Biochemist: The target is a leucyl aminopeptidase from Hyphomicrobiales, possibly just one domain of it.

Its sequence is: MAESILPQRQTPKLIVVAAFDRDEEGSLQAVYGPAEQQSEERAIRTAKALAGKHAGAIAWSREANPSIGEYGEPKTLFIGGDVPDME

The starting design, a 64-residue minibinder, is: MSERVERFARKIERAAEEGPEALRRVERELRRMMRSPDVSNEEMLEFLLLVFRLKRLIREAERR

What is the site like?

Structural biologist: It spans strands and loops, mixing hydrophobic and charged side chains. All the structures and binding outcomes we discuss are computed, not measured.

Biochemist: Binder Arg35, in helix 2, rests against target Glu73. Would R35K hurt binding?

Structural biologist: No, the prediction shows no real effect. Lysine, also long and positive, still meets Glu73, and binder Ser36 gains a backbone hydrogen bond to target Arg62. The starting sequence remains the working design.

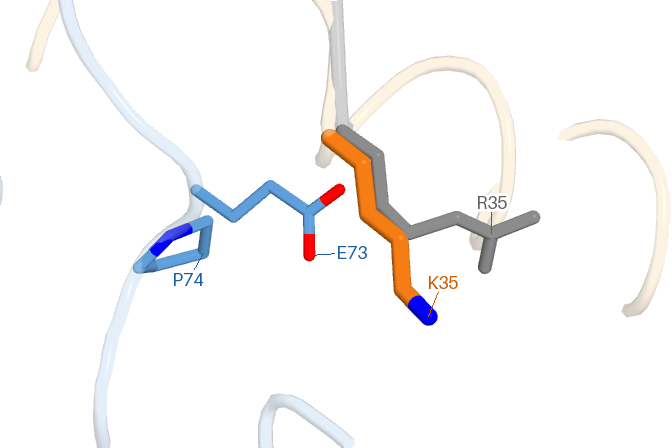
R35K beside target Glu73 and Pro74, with the old side chain gray, the new one orange and target residues blue. In every panel, a dashed line is a polar contact in that particular model; some don't hold up in repeat predictions, and the text doesn't count them.

Biochemist: The binder's loop residue Val39 hydrogen-bonds through its backbone to target Arg62, and its Arg56, in helix 3, bonds to the backbone of target Glu25 and Gly26. True or false: V39A with R56H costs binding.

Structural biologist: True, the predicted loss is large, and the candidate has no reliable placement. Histidine may be too short to reach that backbone, but either change could be responsible.

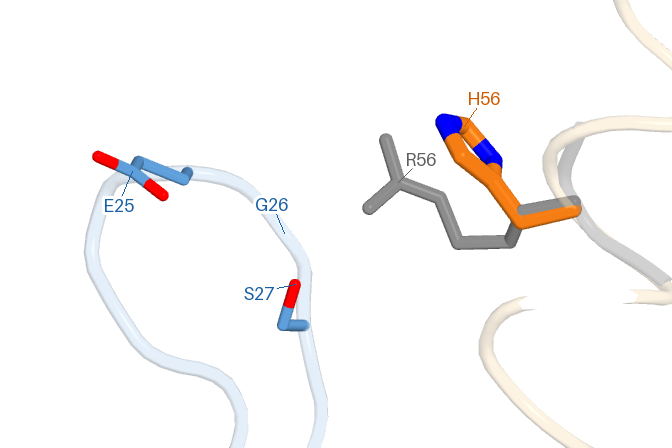
R56H, overlaid on the earlier pose, near target Glu25, Gly26 and Ser27.

Biochemist: Binder Leu45, in helix 3, lies against target Phe20, Ala30 and Pro34. Does L45M, with R35K beside target Glu73, raise affinity?

Structural biologist: No, predicted affinity falls sharply, leaving the pose uncertain. Since R35K alone is tolerated, the likely cause is methionine, whose longer, unbranched chain may fit this patch poorly.

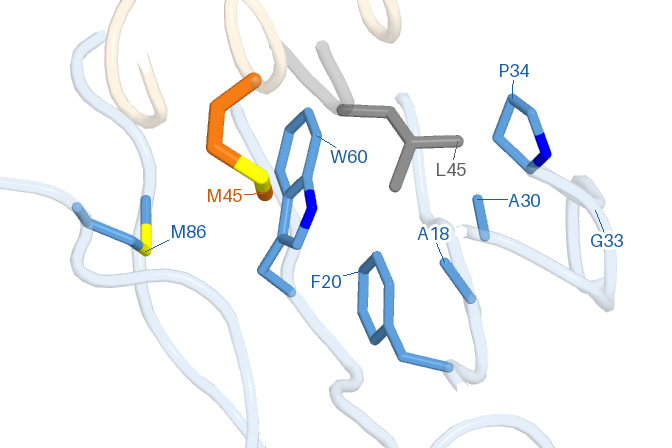
L45M among target Phe20, Ala30, Pro34 and Trp60.

Biochemist: Binder Arg31, in helix 2, forms a salt bridge with target Asp85, and binder Leu48, in helix 3, touches target Ile58, Trp60 and Met86. Would R31E with L48A hurt?

Structural biologist: Yes, it's predicted to hurt badly, with no dependable pose. Glutamate could repel Asp85 and alanine could leave a hydrophobic gap, though their effects can't be separated.

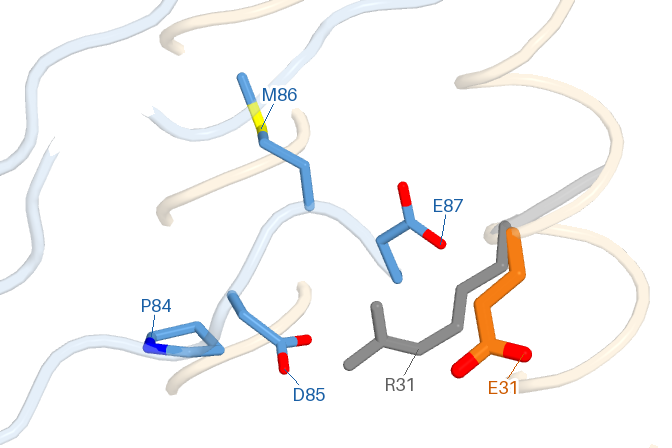
R31E, overlaid on the earlier pose, near target Asp85 and Glu87.

Biochemist: In binder helix 3, Met44 sits against target Trp60, Pro74 and Met86. True or false: M44E weakens binding.

Structural biologist: True, and severely in the prediction, which finds no convincing arrangement. Burying a carboxylate among those nonpolar groups probably strips away its water without compensation.

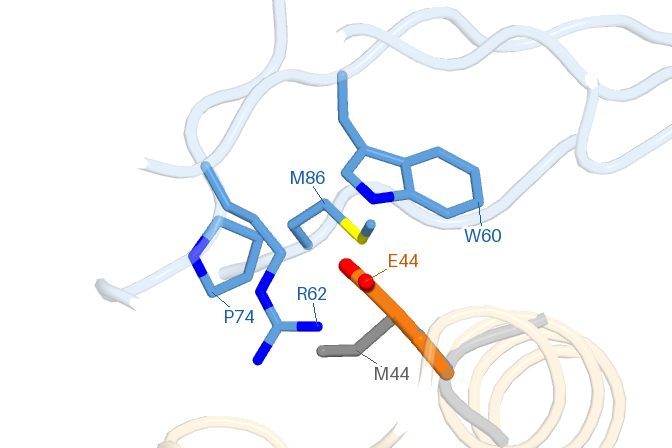
M44E, overlaid on the earlier pose, with target Trp60, Pro74 and Met86.

Biochemist: On that same helix, Asn41 touches target Val16 and hydrogen-bonds to Trp60 and Arg62, while binder Leu49 meets target Phe20, Leu28 and Gln29. Does N41M with L49S improve affinity?

Structural biologist: No, computed affinity is far lower, and the placement is unresolved. Methionine can't replace asparagine's hydrogen bonds, and serine offers little nonpolar surface, so both may contribute.

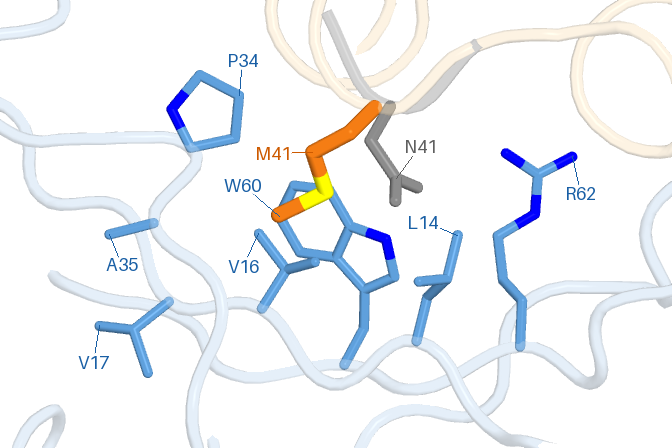
N41M, overlaid on the earlier pose, near target Val16, Trp60 and Arg62.

Biochemist: In the binder's loop, Pro37 touches target Glu70 and pairs backbones with Tyr71, near Val39's bond to target Arg62. Would P37D with V39L hurt?

Structural biologist: Yes, a large loss is predicted. Leu39 keeps the backbone bond, but Asp37 puts negative charge beside Glu70, and binder Arg56 loses its bond to target Glu25. Repulsion and the loss of proline's rigidity are plausible causes, although leucine may share the blame.

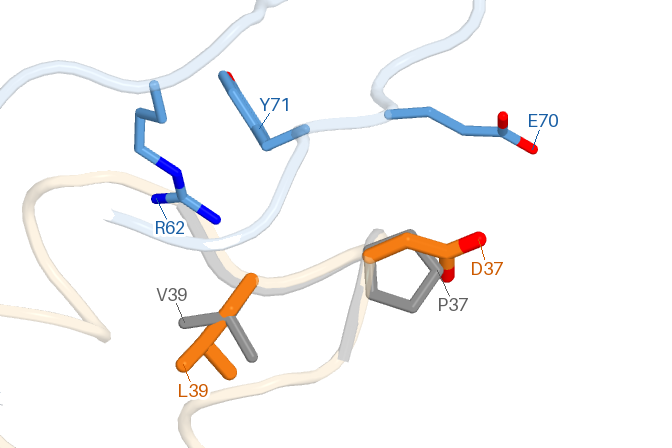
P37D and V39L with target Arg62, Glu70 and Tyr71.

Biochemist: True or false: L45I, where leucine meets target Phe20, Ala30 and Pro34, costs binding.

Structural biologist: True, modelled binding drops steeply. The binder shifts, Ile45 meets target Leu14 instead, and both the salt bridge to target Asp85 and the backbone pairing with Tyr71 disappear. The two side chains are isomers, so the position of the branch seems to matter.

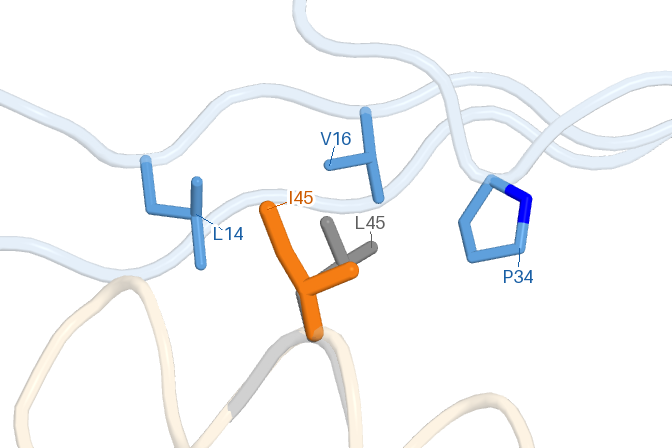
L45I near target Leu14, Val16 and Pro34, with the old binder superposed on the new pose.

Biochemist: Binder Asn41 bonds to target Trp60 and Arg62, and binder Arg56 to target Glu25 and Gly26. Is N41Q with R56H a gain in affinity?

Structural biologist: No, expected affinity is much reduced, with no trustworthy pose. Glutamine may overshoot its partners and histidine may fall short, but neither change is seen alone.

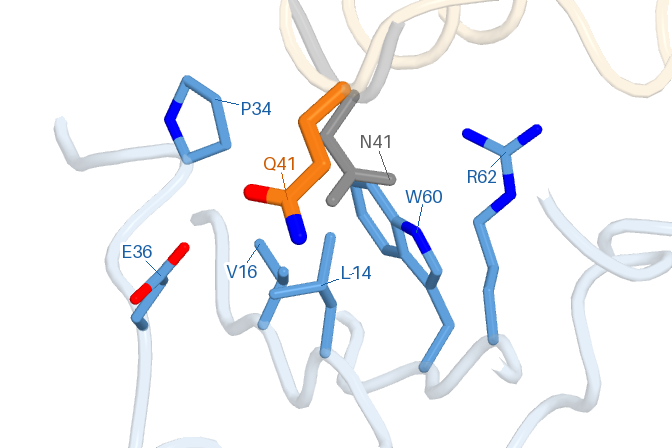
N41Q, overlaid on the earlier pose, near target Val16, Trp60 and Arg62.

Biochemist: Would L49Q hurt, given that this leucine lies against target Phe20, Leu28 and Gln29?

Structural biologist: Yes, it's predicted to hurt greatly. Gln49 ends up against target Pro34 in a shifted pose, and binder Arg31 lets go of target Asp85. A polar amide probably suits the Phe20 and Leu28 surface poorly.

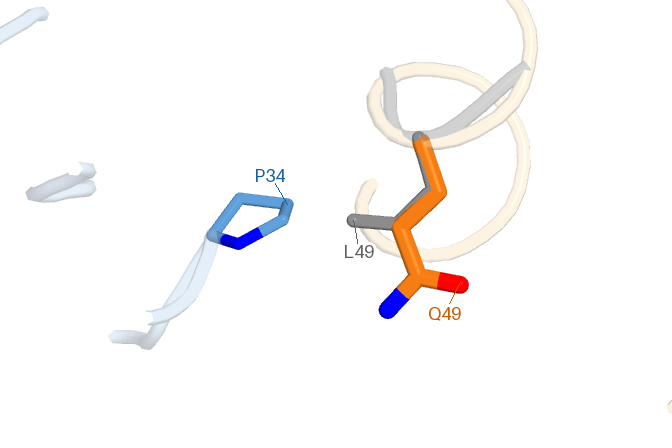
L49Q beside target Pro34, with the old binder superposed on the new pose.

Biochemist: Binder Val51, in helix 3, touches target Pro84. Is V51L a gain-of-affinity change?

Structural biologist: Yes, predicted affinity improves, and this candidate becomes the working design. Leucine still touches Pro84, perhaps more snugly, and generally favors a helix more than valine does. Binder Asn41 trades target Val16 for Leu14 and loses its bond to Trp60, and the salt bridge to target Asp85 goes too, so contacts alone don't explain the gain.

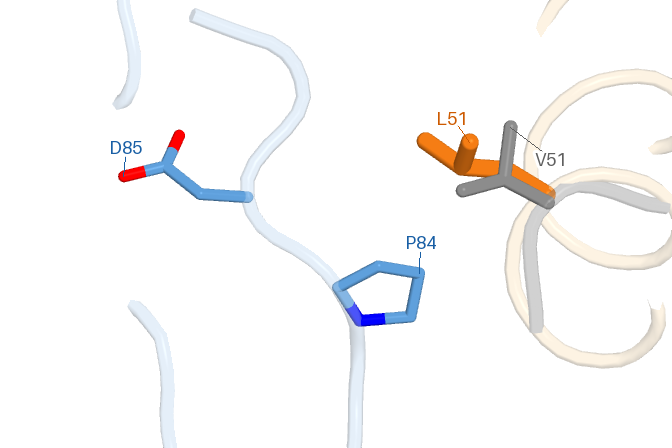
V51L beside target Pro84 and Asp85.

Biochemist: Binder Arg31 still bonds to the backbone of target Asp85. Binder Phe52, in helix 3, contacts target Ser27, Leu28, Asp82 and Pro84. True or false: R31K with F52L costs binding.

Structural biologist: True, the computed loss is large, and no clear pose emerges. Leucine may not fill the ring's space, and lysine may not reproduce arginine's hydrogen bonding.

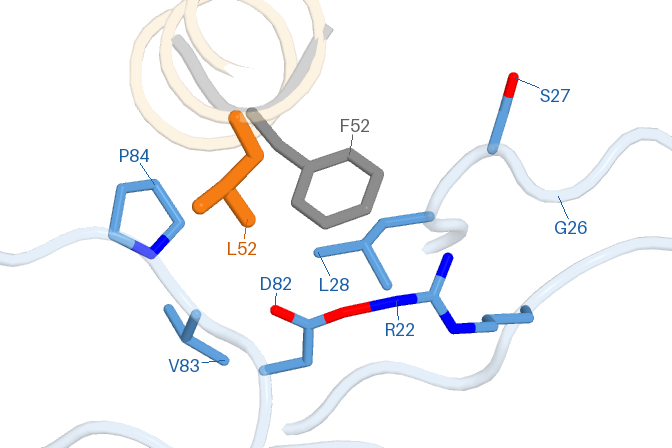
F52L, overlaid on the earlier pose, among target Ser27, Leu28, Asp82 and Pro84.

Biochemist: Binder Leu49 covers target Phe20, Leu28 and Gln29, while binder Arg56 bonds to target Gly26 near the like charge of Arg22. Would L49K with R56Q hurt?

Structural biologist: Yes, heavily, by the prediction. The binder moves, putting Lys49 against target Pro34 and Gln56 against target Gln29, and the backbone pairing with Tyr71 breaks. Any relief of repulsion may be outweighed by placing charge on a hydrophobic patch or losing the Gly26 bond.

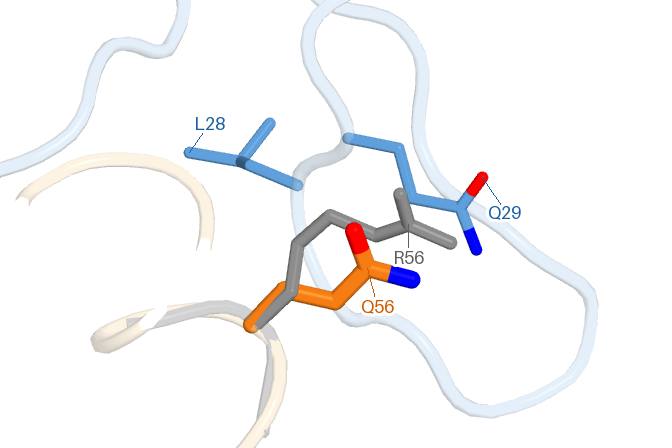
R56Q near target Leu28 and Gln29, with the old binder superposed on the new pose.

Biochemist: Binder Val39 bonds to target Arg62 through its backbone. Does V39A alone increase affinity?

Structural biologist: No, modelled affinity falls a long way. Ala39 only grazes Arg62, the pose changes, and binder Pro37 leaves target Glu70 and Tyr71. Alanine has the same backbone atoms, so valine's side chain may be holding the loop in shape.

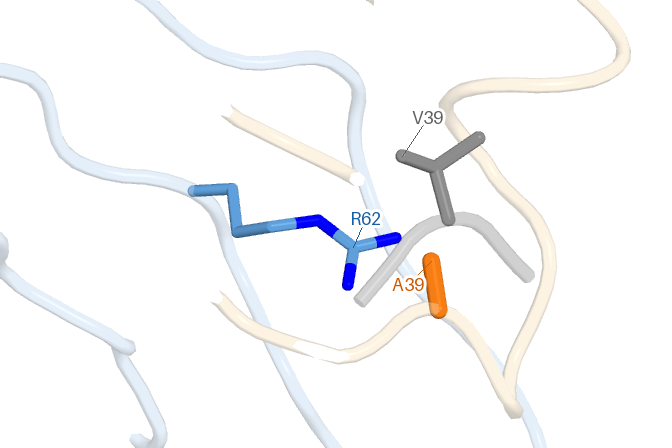
V39A beside target Arg62.

Biochemist: Binder Lys55, in helix 3, just brushes target Pro84, and binder Leu45 sits on target Phe20, Ala30 and Pro34. True or false: L45K with K55R costs binding.

Structural biologist: True, predicted binding is far weaker. In a displaced pose, Lys45 touches target Leu14 and forms a salt bridge with Glu36, while Arg55 forms one with target Asp85. These apparently can't repay the loss of leucine's fit and the backbone pairing with target Tyr71.

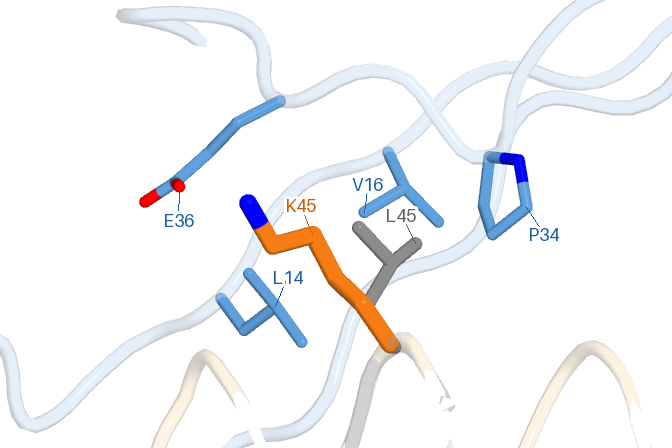
L45K near target Leu14 and Glu36, with the old binder superposed on the new pose.

Biochemist: Would L45R at that same patch hurt, together with L51F, where leucine touches target Pro84?

Structural biologist: Yes, it's expected to hurt a great deal. The binder shifts, Arg45 scarcely reaches target Leu14, Pro34 and Glu36, and Phe51 meets target Met86. Losing Leu45 is a likely cause, given its other replacements, but the bulkier ring may contribute.

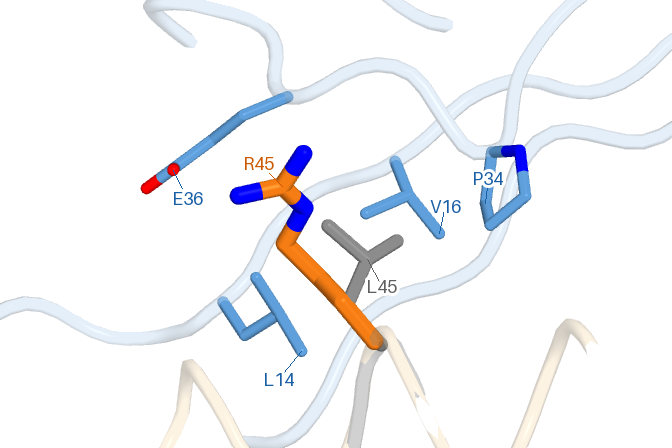
L45R near target Leu14, Pro34 and Glu36, with the old binder superposed on the new pose.

Biochemist: Binder Arg31 holds the backbone of target Asp85, and binder Phe52 lies by target Leu28 and Pro84. Does R31Y with F52M raise affinity?

Structural biologist: No, predicted affinity drops sharply, and the binder can't be placed reliably. Losing either the flat ring at 52 or the positive charge near the target's acidic tail could explain it.

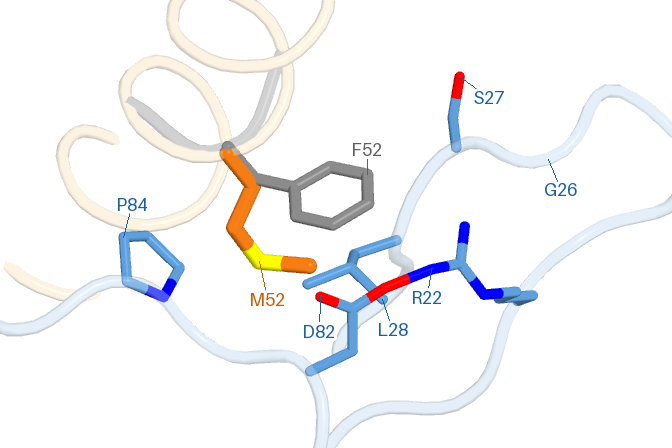
F52M, overlaid on the earlier pose, among target Leu28, Asp82 and Pro84.

Biochemist: Binder Leu49 touches target Phe20, Leu28 and Gln29, and binder Phe52 touches target Ser27, Leu28, Asp82 and Pro84. True or false: L49I with F52Y costs binding.

Structural biologist: False; it's predicted to gain binding, and both changes join the working design. Tyr52 keeps the ring's contacts and adds a hydrogen bond to Asp82. Ile49 retains only Phe20, which binder Leu48 now touches too. The new hydroxyl is an attractive explanation, but neither change is isolated.

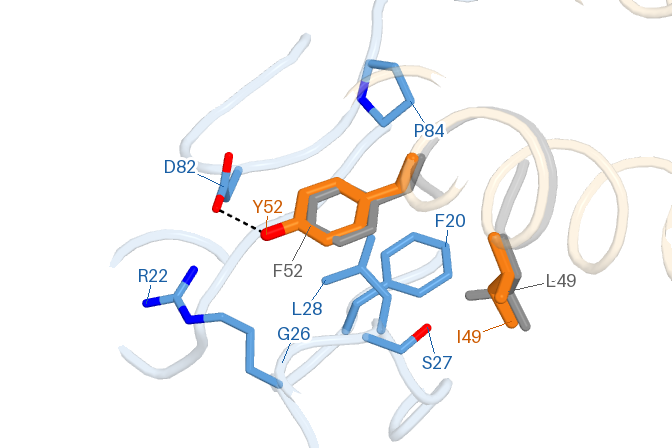
F52Y and L49I with target Phe20, Leu28, Asp82 and Pro84.

Biochemist: Binder Leu48 now contacts target Phe20, Ile58, Trp60 and Met86, and binder Leu51 contacts target Pro84. Would L48Y with L51I hurt?

Structural biologist: Yes, the predicted loss is large. Tyr48 meets target Trp60, Pro84 and Met86 but leaves Phe20 and Ile58, while Ile51 only skims target Asp85. Binder Tyr52 also stops packing against target Asp82. Tyrosine may be too big at 48, and isoleucine may lack leucine's reach at 51.

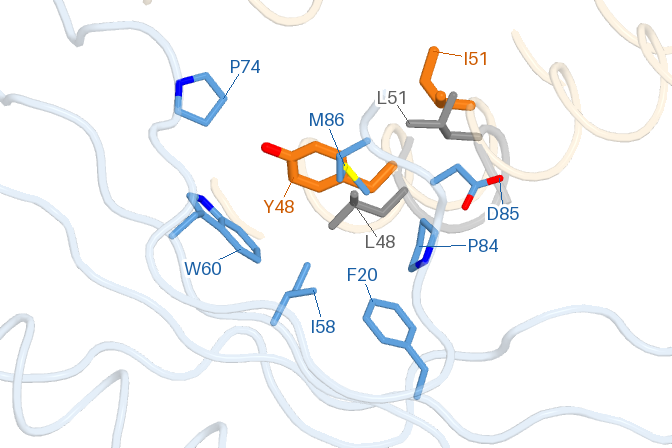
L48Y and L51I with target Phe20, Ile58, Trp60, Pro84 and Met86.

Biochemist: Which design comes out best overall?

Structural biologist: The one carrying V51L, L49I and F52Y. It is predicted to bind far better than the start, with a confidently modelled interface.

Its sequence is: MSERVERFARKIERAAEEGPEALRRVERELRRMMRSPDVSNEEMLEFLILLYRLKRLIREAERR

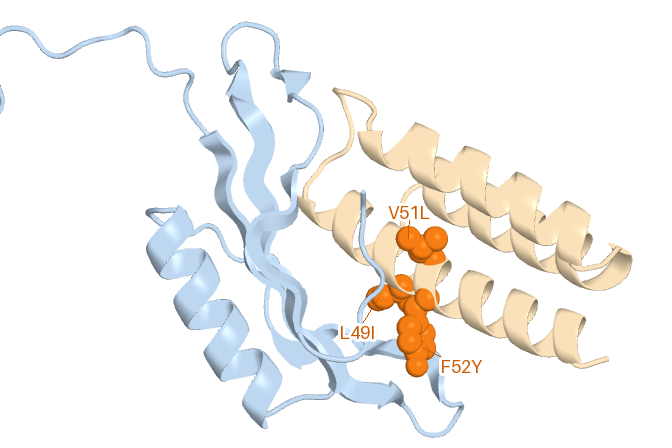
The whole final complex, with the target pale blue, the binder pale orange and side chains that differ from the start as orange spheres.

Biochemist: So what does this target want from a binder?

Structural biologist: The predictions favor a closely fitted hydrophobic face on binder helix 3. Met44, Leu45, Leu48 and Ile49 together cover target Phe20, Ala30, Pro34, Ile58, Trp60 and Met86. Beside them, the favored binder has leucine at 51 against target Pro84 and an aromatic ring at 52, where tyrosine can also bond to target Asp82.

Around that face, they favor keeping the binder's polar anchors: Arg31 and Arg56 reaching target backbone, and Asn41 bonding to target Arg62. The binder's Pro37 and Val39 supply backbone bonds to target Tyr71 and Arg62. Of these residues only Val39 is changed alone, so the case for the others is less certain, while binder position 35 accepts lysine or arginine.

They disfavor charged or polar side chains at binder positions 44, 45 and 49, trimming Val39 to alanine, and probably much smaller or larger residues at 48. Shape appears to count as well as hydrophobicity, since even isoleucine fails to stand in for Leu45.